Mutations in a nanobody designed against Deinococcus HigB

The target was the mRNA interferase HigB from Deinococcus.

Target sequence: MNVIAFKTLQAFAAECPDAEASLAAWYKHVRAAEYRSFADVKADFGSADWVEGFIVFNIGGNKYRLIVSPNFTYKTFFVKHILTHRQYDNWEP

Starting nanobody, numbered sequentially rather than by an antibody scheme: EVKLVESGGGLVQPGGSLRLSCAASGFTFSDYLMGWYRQTPGKQRDLVADIITAEITYYGDSVKGRFTISRDNTKNTVYLQMNSLKPEDTAVYYCAAQPYDSIEPSYWGQGTQVTVSS

The predicted pose of the binder on its target:
């Protein structure tokens, strides 16, 4: 999958170094994969959720939520947000 | 004007090493995903490696463990260290710059030839 809007990844990795290894592992896996639907994503990421057209990944165990807008036709993930668990509880799509 | 200038290609024996460099100008380098692609005649360009940060990187399966991508945002330069080179690595290598809001690279270098031969 192509990963765009990666400025969010850069900024978050700089502010929260403890998340960088988890983001790097996520990026390596997603970049290598070709997902056709959310079902394919869920098969790789069992804790991933579909929320109103977004995919929500768990990063750093349960600490962070990585929110992407997928385009499966163009095989692209648009990075929208990286939120703490508490920030995610208040997130409205 | 955006410019990407590759250097470091050449002829090398199997098992040898090369270091490619790509000097970038005309854009905010730190805002771009930088990558190396390679192309053999009659085929599409294949992604070799790309880099967002020093730790957020990707490598194609055929080069994993042998190649290392890095970037120096103070020098506006991306590098590809190529070790344990094989004849299958023979290609034209292209530097590419992809904006944060694009689905594909927007800028390409002219390419540098890498030939791995006895």
């Amino acid at each position: 999958m192509n990963v765009i809007a990666f400025k969010t990844l850069q900024a978050f990795a700089a502010e929260c170094p403890d998340a960088e290894a988890s983001l790097a592992a996520w990026y390596k896996h997603v970049r290598a994969a070709e997902y056709r639907s959310f079902a394919d994503v869920k098969a790789d990421f069992g804790s991933a959720d579909w929320v109103e057209g977004f995919i929500v990944f768990n990063i750093g165990g349960n600490k962070y939520r990585l929110i992407v807008s997928p385009n499966f036709t163009y095989k692209t993930f648009f990075v929208k947000h990286i939120l703490t668990h508490r920030q995610y509880d208040n997130w409205e799509p | 004007e955006v410019k990407l200038v590759e250097s470091g290609g050449g002829l090398v024996q199997p098992g040898g090493s090369l270091r490619l460099s790509c000097a970038a100008s005309g854009f905010t380098f730190s805002d771009y995903l930088m990558g190396w692609y390679r192309q053999t005649p009659g085929k599409q360009r294949d992604l070799v490696a790309d880099i967002i940060t020093a730790e957020i990187t990707y490598y194609g399966d055929s080069v994993k463990g042998r190649f290392t991508i890095s970037r120096d945002n103070t020098k506006n330069t991306v590098y590809l260290q190529m070790n344990s080179l094989k004849p299958e690595d023979t290609a034209v290598y292209y530097c590419a710059a992809q904006p944060y809001d694009s689905i594909e690279p927007s800028y390409w270098g002219q390419g540098t030839q890498v030939t791995v031969s006895s």

All structures, gains and losses described here were computational estimates, not measurements.

The first mutant, Asp101Val in the binder's CDR3, came out far behind the starting design in the prediction. Asp101 had only grazed target Ile4, yet with valine the nanobody could not be placed reliably. So slight a contact did not explain the loss.

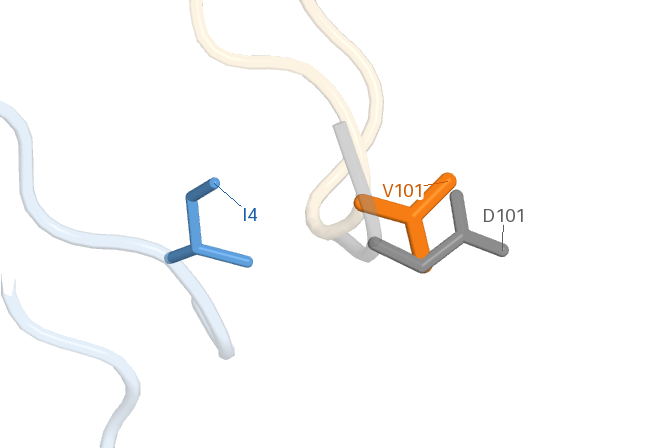
Asp101Val beside target Ile4, with the old side chain in gray, the new one in orange and the target in blue. Each close-up shows one of several predicted models, with close polar atoms joined by dashes; the text follows the consensus of the predictions, so the two can differ.

Combining Glu55Leu in CDR2 with Pro99Glu and Ile103Pro in CDR3 put the next mutant ahead of the starting design. Each position kept its partner: residue 55 lay against target Glu20, residue 99 brushed target Phe6, and residue 103 rested on target Ile4. Binder Tyr100 lost its packing against target Ala5. Removing a negative charge beside Glu20 may have helped, but no mutation was isolated. All three were carried forward.

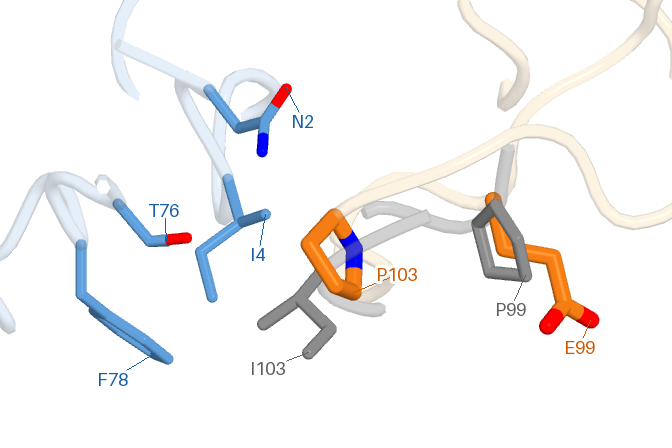
Ile103Pro and Pro99Glu with target Asn2, Ile4, Thr76 and Phe78.

The CDR2 pair Thr53Arg and Thr57Tyr fell far behind the best design so far. Arg53 exchanged threonine's hydrogen bond to target Glu20 for a salt bridge, stayed against target Gln10 and reached target Ala13 and Ala14. Tyr57 leaned on target Lys28, which threonine had hardly touched. These added contacts did not account for the decline.

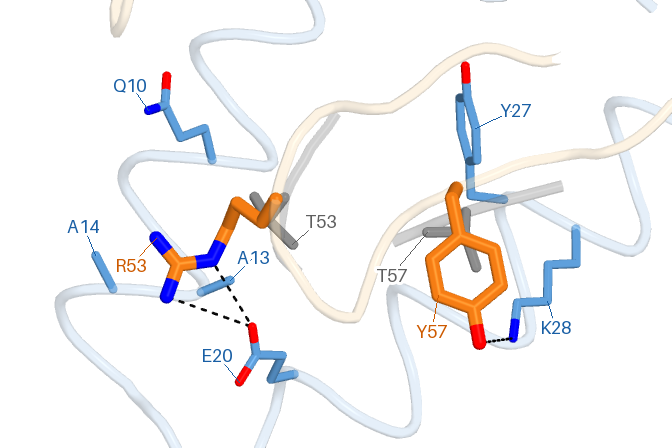
Thr53Arg and Thr57Tyr with target Gln10, Ala13, Ala14, Glu20, Tyr27 and Lys28.

A mutant carrying Leu33Trp in CDR1 and Thr53His and Tyr58Trp in CDR2 also came out far behind. Leu33 had met target Phe6, Thr53 had engaged target Gln10 and Glu20, and Tyr58 had covered target Tyr27, Arg31 and Ala32. No dependable complex emerged with the three larger side chains, possibly because they crowded the target's helices.

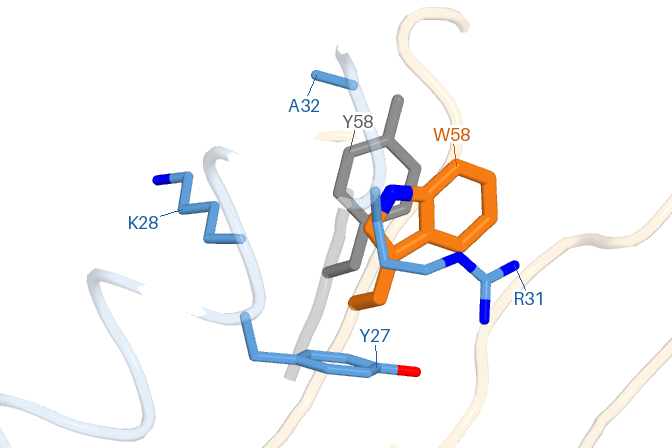
Tyr58Trp with target Tyr27, Lys28, Arg31 and Ala32.

On its own, Thr57Tyr finished behind in the prediction. The ring again settled against target Lys28, replacing threonine's marginal contact to no benefit. The loss was smaller than when Thr53Arg accompanied it, suggesting that arginine had carried a cost of its own despite its salt bridge.

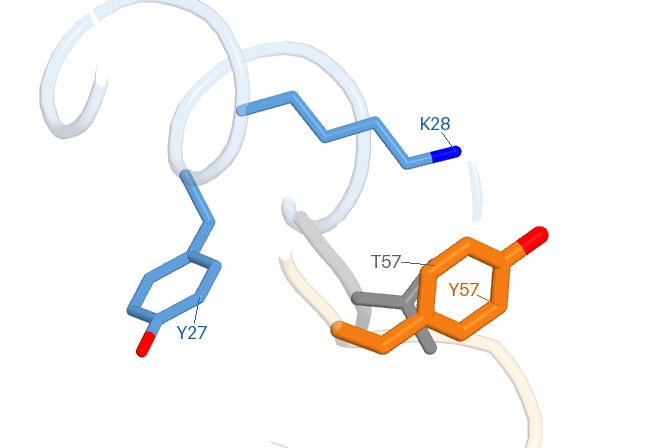
Thr57Tyr with target Tyr27 and Lys28.

With Leu55Lys in CDR2 and Tyr100Gln in CDR3, the design came out ahead. Lys55 still lay against target Glu20, now with a complementary charge, although no salt bridge was modelled. Gln100 kept tyrosine's main-chain hydrogen bond with target Ala5 and its packing against target Phe6 and Lys7. It added packing against Ala5 and hydrogen bonds to the backbone of Phe6 and Lys7, a role that suits an amide able to both donate and accept. Binder Ile52 also gained a backbone hydrogen bond to target Gln10. Either mutation could have produced the gain, and both were kept.

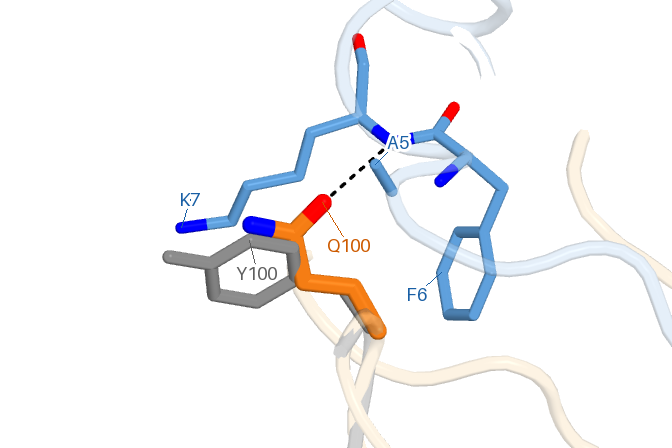
Tyr100Gln with target Ala5, Phe6 and Lys7.

Leu33Ile, Asp50Thr and Glu99Tyr, one in each CDR, together left the design far behind. Leu33 had packed against target Phe6 and Glu99 had skimmed it, while Asp50 had formed a hydrogen bond to target Tyr27 and a salt bridge with target Arg31. The mutant had no well-defined binding position. Losing the acid was a plausible cause, though the other mutations could have contributed.

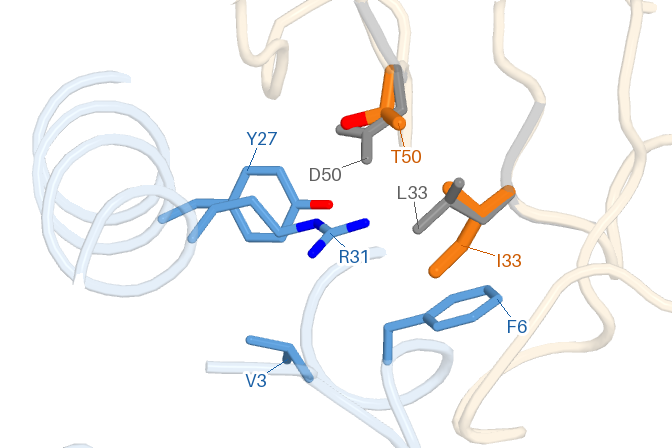
Leu33Ile and Asp50Thr, overlaid on the earlier design's pose, with target Val3, Phe6, Tyr27 and Arg31.

The prediction placed Ile52Val and Ile56Glu in CDR2, combined with Pro103Leu in CDR3, far behind. Ile52 had fitted against target Phe6, Gln10 and Tyr27, Ile56 against target Ala24 and Tyr27, and Pro103, by this stage, against target Asn2. The new complex was too uncertain to assign contacts. Shortening one isoleucine and replacing the other with an acid may have spoiled a largely nonpolar patch.

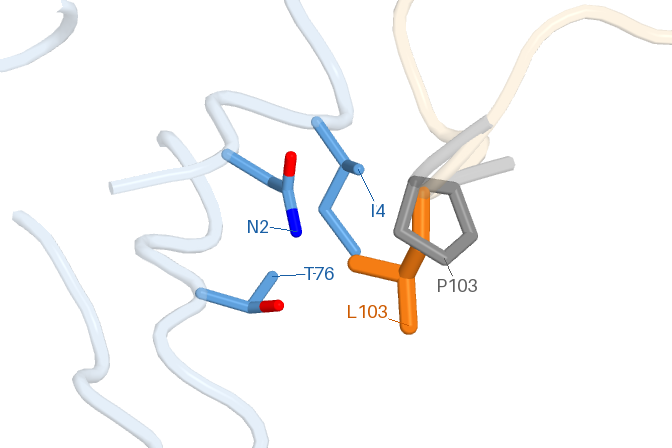
Pro103Leu, overlaid on the earlier design's pose, with target Asn2, Ile4 and Thr76.

The single CDR1 mutation Asp31Ala came out ahead and was retained. Aspartate had packed against target Lys7 and formed a salt bridge with it, whereas alanine only brushed target Phe6 and Gln10. Meanwhile, binder Gln100 gained a hydrogen bond to target Gln10 and gave up its packing against target Ala5. The smaller residue may have let the glutamine settle into an arrangement worth more than the salt bridge.

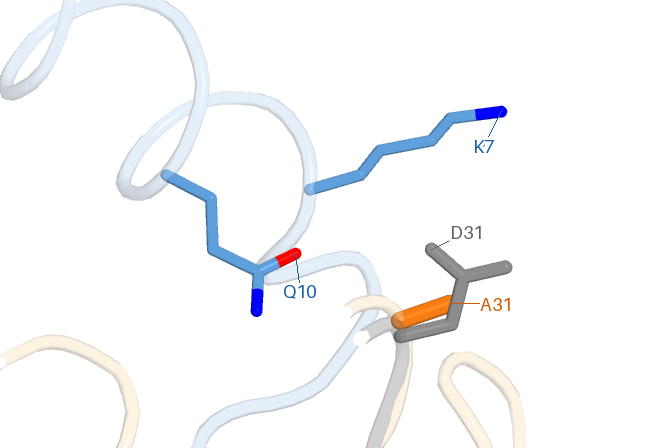
Asp31Ala with target Lys7 and Gln10.

Gln100Ile, in CDR3, landed far behind the best design so far. Isoleucine preserved the main-chain bond with target Ala5 and lay against target Ala5, Phe6 and Lys7. Its side chain could not, however, hydrogen-bond to the backbone of Phe6 and Lys7 or to target Gln10. Nonpolar packing appeared to be a poor substitute for those polar contacts.

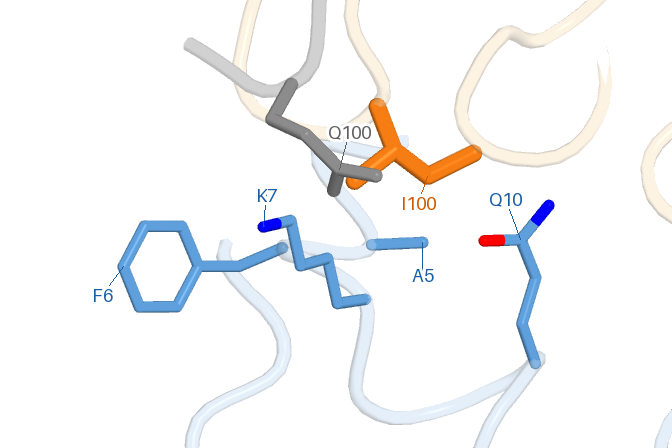
Gln100Ile with target Ala5, Phe6, Lys7 and Gln10.

Three CDR2 mutations, Asp50Thr, Ile56Leu and Tyr58Gly, jointly came out far behind. They removed the charge paired with target Arg31, reshaped the side chain against target Leu23, Ala24 and Tyr27, and deleted the ring covering target Tyr27, Arg31 and Ala32. No trustworthy placement remained, perhaps because so much of the hold on one helix was disturbed at once.

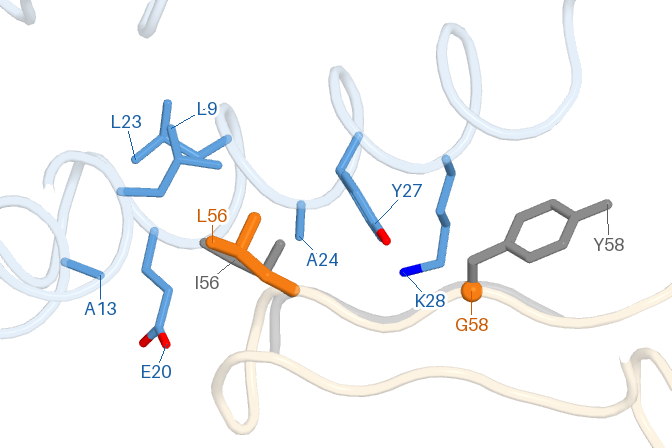
Ile56Leu and Tyr58Gly, overlaid on the earlier design's pose, with target residues including Leu23, Ala24, Tyr27 and Lys28.

Pairing Asp50Asn in CDR2 with Ser102Leu in CDR3 put the design far behind in the prediction. The neutral Asn50 lost aspartate's hydrogen bond to target Tyr27 and salt bridge with target Arg31, and scarcely reached either residue. Leu102, like serine, only grazed target Ile4, and binder Pro103 lost its packing against target Asn2.

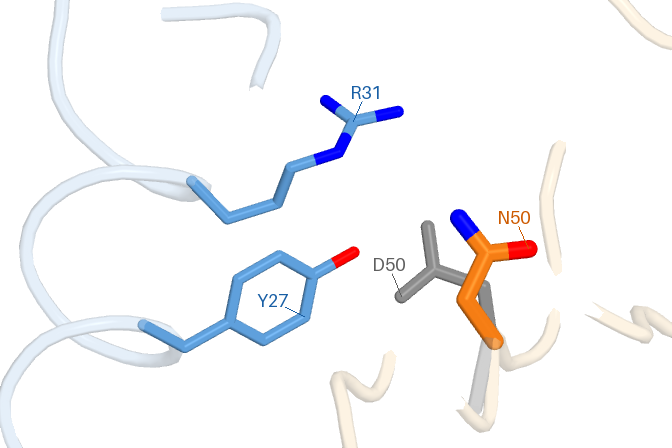
Asp50Asn with target Tyr27 and Arg31.

Asp50Asn alone came out behind, by a smaller margin. The same contacts with target Tyr27, Arg31 and Asn2 were lost, and a new backbone hydrogen bond from binder Lys55 to target Glu20 did not compensate. Because asparagine is nearly the size of aspartate, the result pointed to the value of the charged carboxylate. The comparison also implied a cost for Ser102Leu that its contacts did not explain.

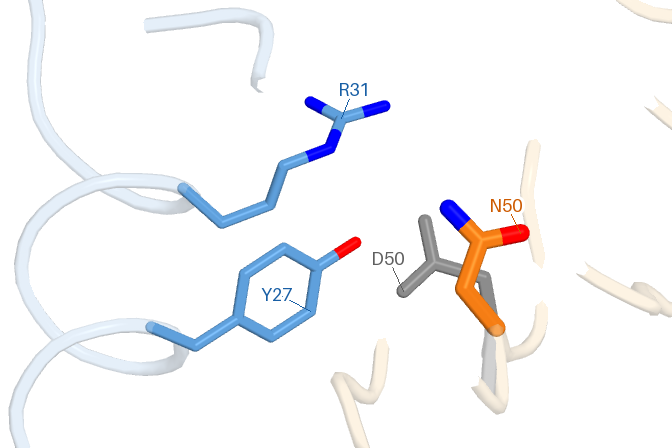
Asp50Asn beside target Tyr27 and Arg31.

The mutant with Ala31Leu in CDR1 and Gln100Leu and Ser102Phe in CDR3 ended far behind. Ala31 and Ser102 had made only glancing contacts, whereas Gln100 had hydrogen-bonded to target Ala5, Phe6, Lys7 and Gln10. The mutant's position on the target was unresolved. Loss of the amide was consistent with the Gln100Ile result, but the added bulk elsewhere may also have mattered.

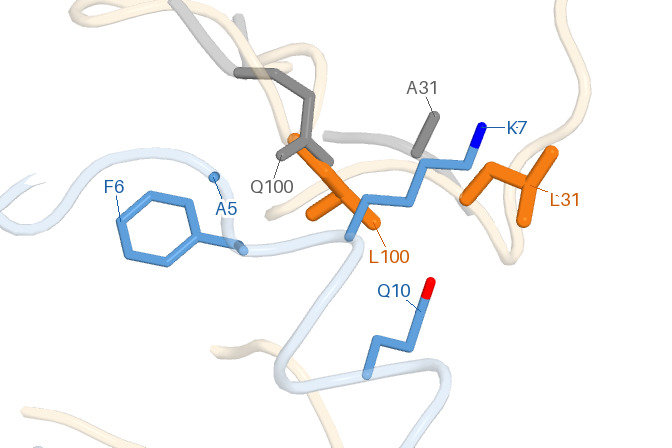
Gln100Leu and Ala31Leu with target Ala5, Phe6, Lys7 and Gln10.

Ile56Gly in CDR2 was enough to put the design far behind. Isoleucine had nestled against target Leu23, Ala24 and Tyr27, and without it no reliable binding mode was found. The side chain probably served as a hydrophobic anchor, although glycine may also have loosened the loop.

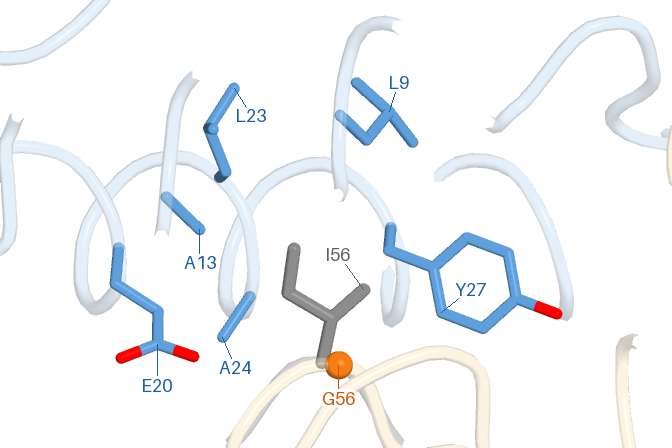
Ile56Gly, overlaid on the earlier design's pose, with target Leu9, Ala13, Glu20, Leu23, Ala24 and Tyr27.

Together, Thr57Asp in CDR2 and Pro103Asn in CDR3 came out behind. Asp57 turned a marginal contact with target Lys28 into a salt bridge and a backbone hydrogen bond. Asn103 lost proline's packing against target Asn2 and only skimmed target Asn2, Ile4 and Thr76, while binder Ile56 no longer packed against target Leu23. The lost packing, or the loss of proline's rigidity, may have outweighed the new polar bonds.

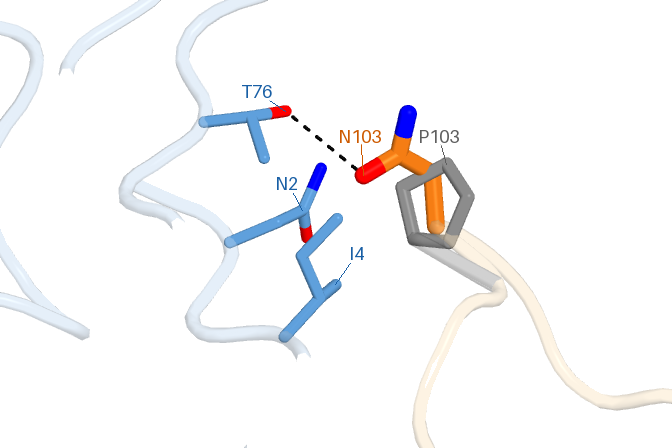
Pro103Asn with target Asn2, Ile4 and Thr76.

Ser30Tyr in CDR1, with Lys55Ser and Ile56Tyr in CDR2, fell far behind in the prediction. Residue 30 kept its backbone hydrogen bond to target Gln10, Ser55 added a hydrogen bond to target Glu20, and Tyr56 reached target Leu9 while retaining isoleucine's partners. However, binder Leu33 lost its packing against target Phe6, and binder Asp50 lost its packing and hydrogen bond with target Tyr27. The larger side chains may have shifted the nanobody away from these contacts.

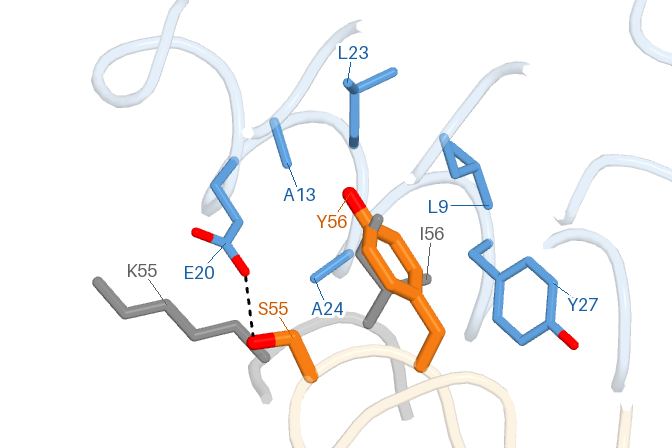
Ile56Tyr and Lys55Ser with target Leu9, Ala13, Glu20, Leu23, Ala24 and Tyr27.

The CDR2 mutations Thr57Ser and Tyr58Trp left the mutant behind the best design so far. Ser57 hydrogen-bonded through both backbone and side chain to target Lys28, which threonine had only grazed. Trp58 kept tyrosine's contacts with target Tyr27, Arg31 and Ala32 and extended to Lys28. These contacts offered no clear reason for the loss.

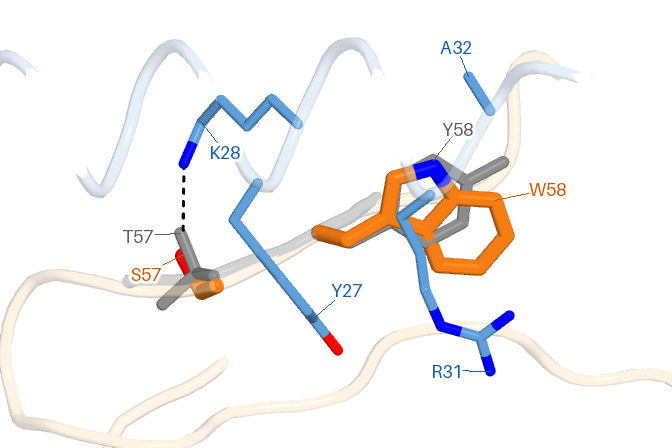
Tyr58Trp and Thr57Ser with target Tyr27, Lys28, Arg31 and Ala32.

Ile56Met, in the same loop, came out behind. Methionine stayed against target Leu23 and Ala24 and reached target Leu9, but lost its packing against target Tyr27, as did binder Asp50 and Tyr58. Binder Thr53 also lost its hydrogen bond to target Glu20. Hydrophobicity alone seemed insufficient here, and isoleucine's compact, branched shape may have helped seat its neighbours.

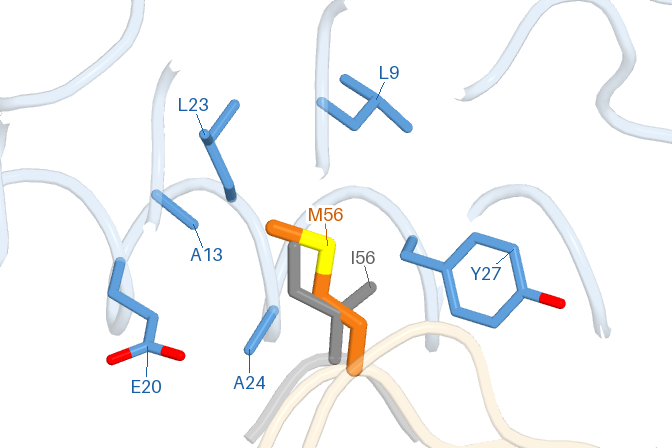
Ile56Met with target Leu9, Ala13, Glu20, Leu23, Ala24 and Tyr27.

The best design overall carried Asp31Ala, Glu55Lys, Pro99Glu, Tyr100Gln and Ile103Pro. It came out far ahead of the starting nanobody in the prediction, and its interface was modelled with confidence.

Final sequence: EVKLVESGGGLVQPGGSLRLSCAASGFTFSAYLMGWYRQTPGKQRDLVADIITAKITYYGDSVKGRFTISRDNTKNTVYLQMNSLKPEDTAVYYCAAQEQDSPEPSYWGQGTQVTVSS

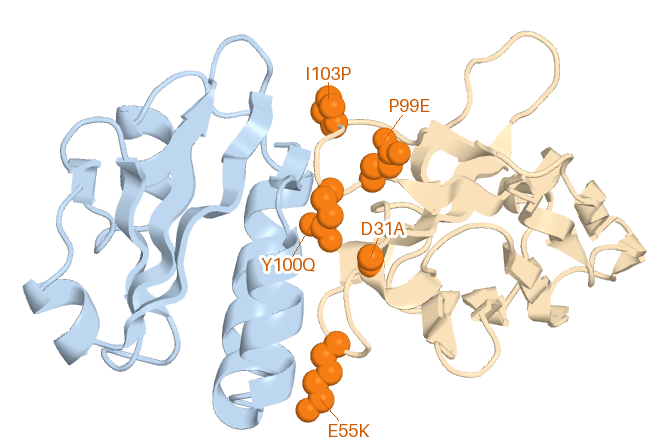
The whole final complex, with the target in pale blue, the binder in pale orange and the side chains that differ from the start as orange spheres.

Against this target, the predictions favored a CDR2 fitted closely to the helix bearing target Tyr27. Single mutations supported a branched, nonpolar isoleucine at binder position 56, against target Leu23, Ala24 and Tyr27, and an aspartate at position 50, paired with target Tyr27 and Arg31. They also supported glutamine at position 100, bonded to target Gln10 and the backbone of target Phe6 and Lys7, and a small alanine rather than aspartate at position 31. Binder Leu33, Ile52 and Tyr58 supplied nonpolar and aromatic packing, and Ser30 and Thr53 supplied hydrogen bonds, although these positions were varied only in combinations. The same caveat applied to binder Lys55 beside target Glu20 and binder Pro103 beside target Asn2.

The predictions disfavored neutralizing binder Asp50, removing or lengthening the side chain of Ile56, and putting aliphatic residues in place of Gln100 or Asp101. Mutants with larger residues at binder positions 53, 57, 58 or 102 all fell behind, as did every mutant that formed new contacts with target Lys28 or Leu9. Preserving the fit around target Phe6, Gln10 and Tyr27 appeared to count for more than adding contacts around it.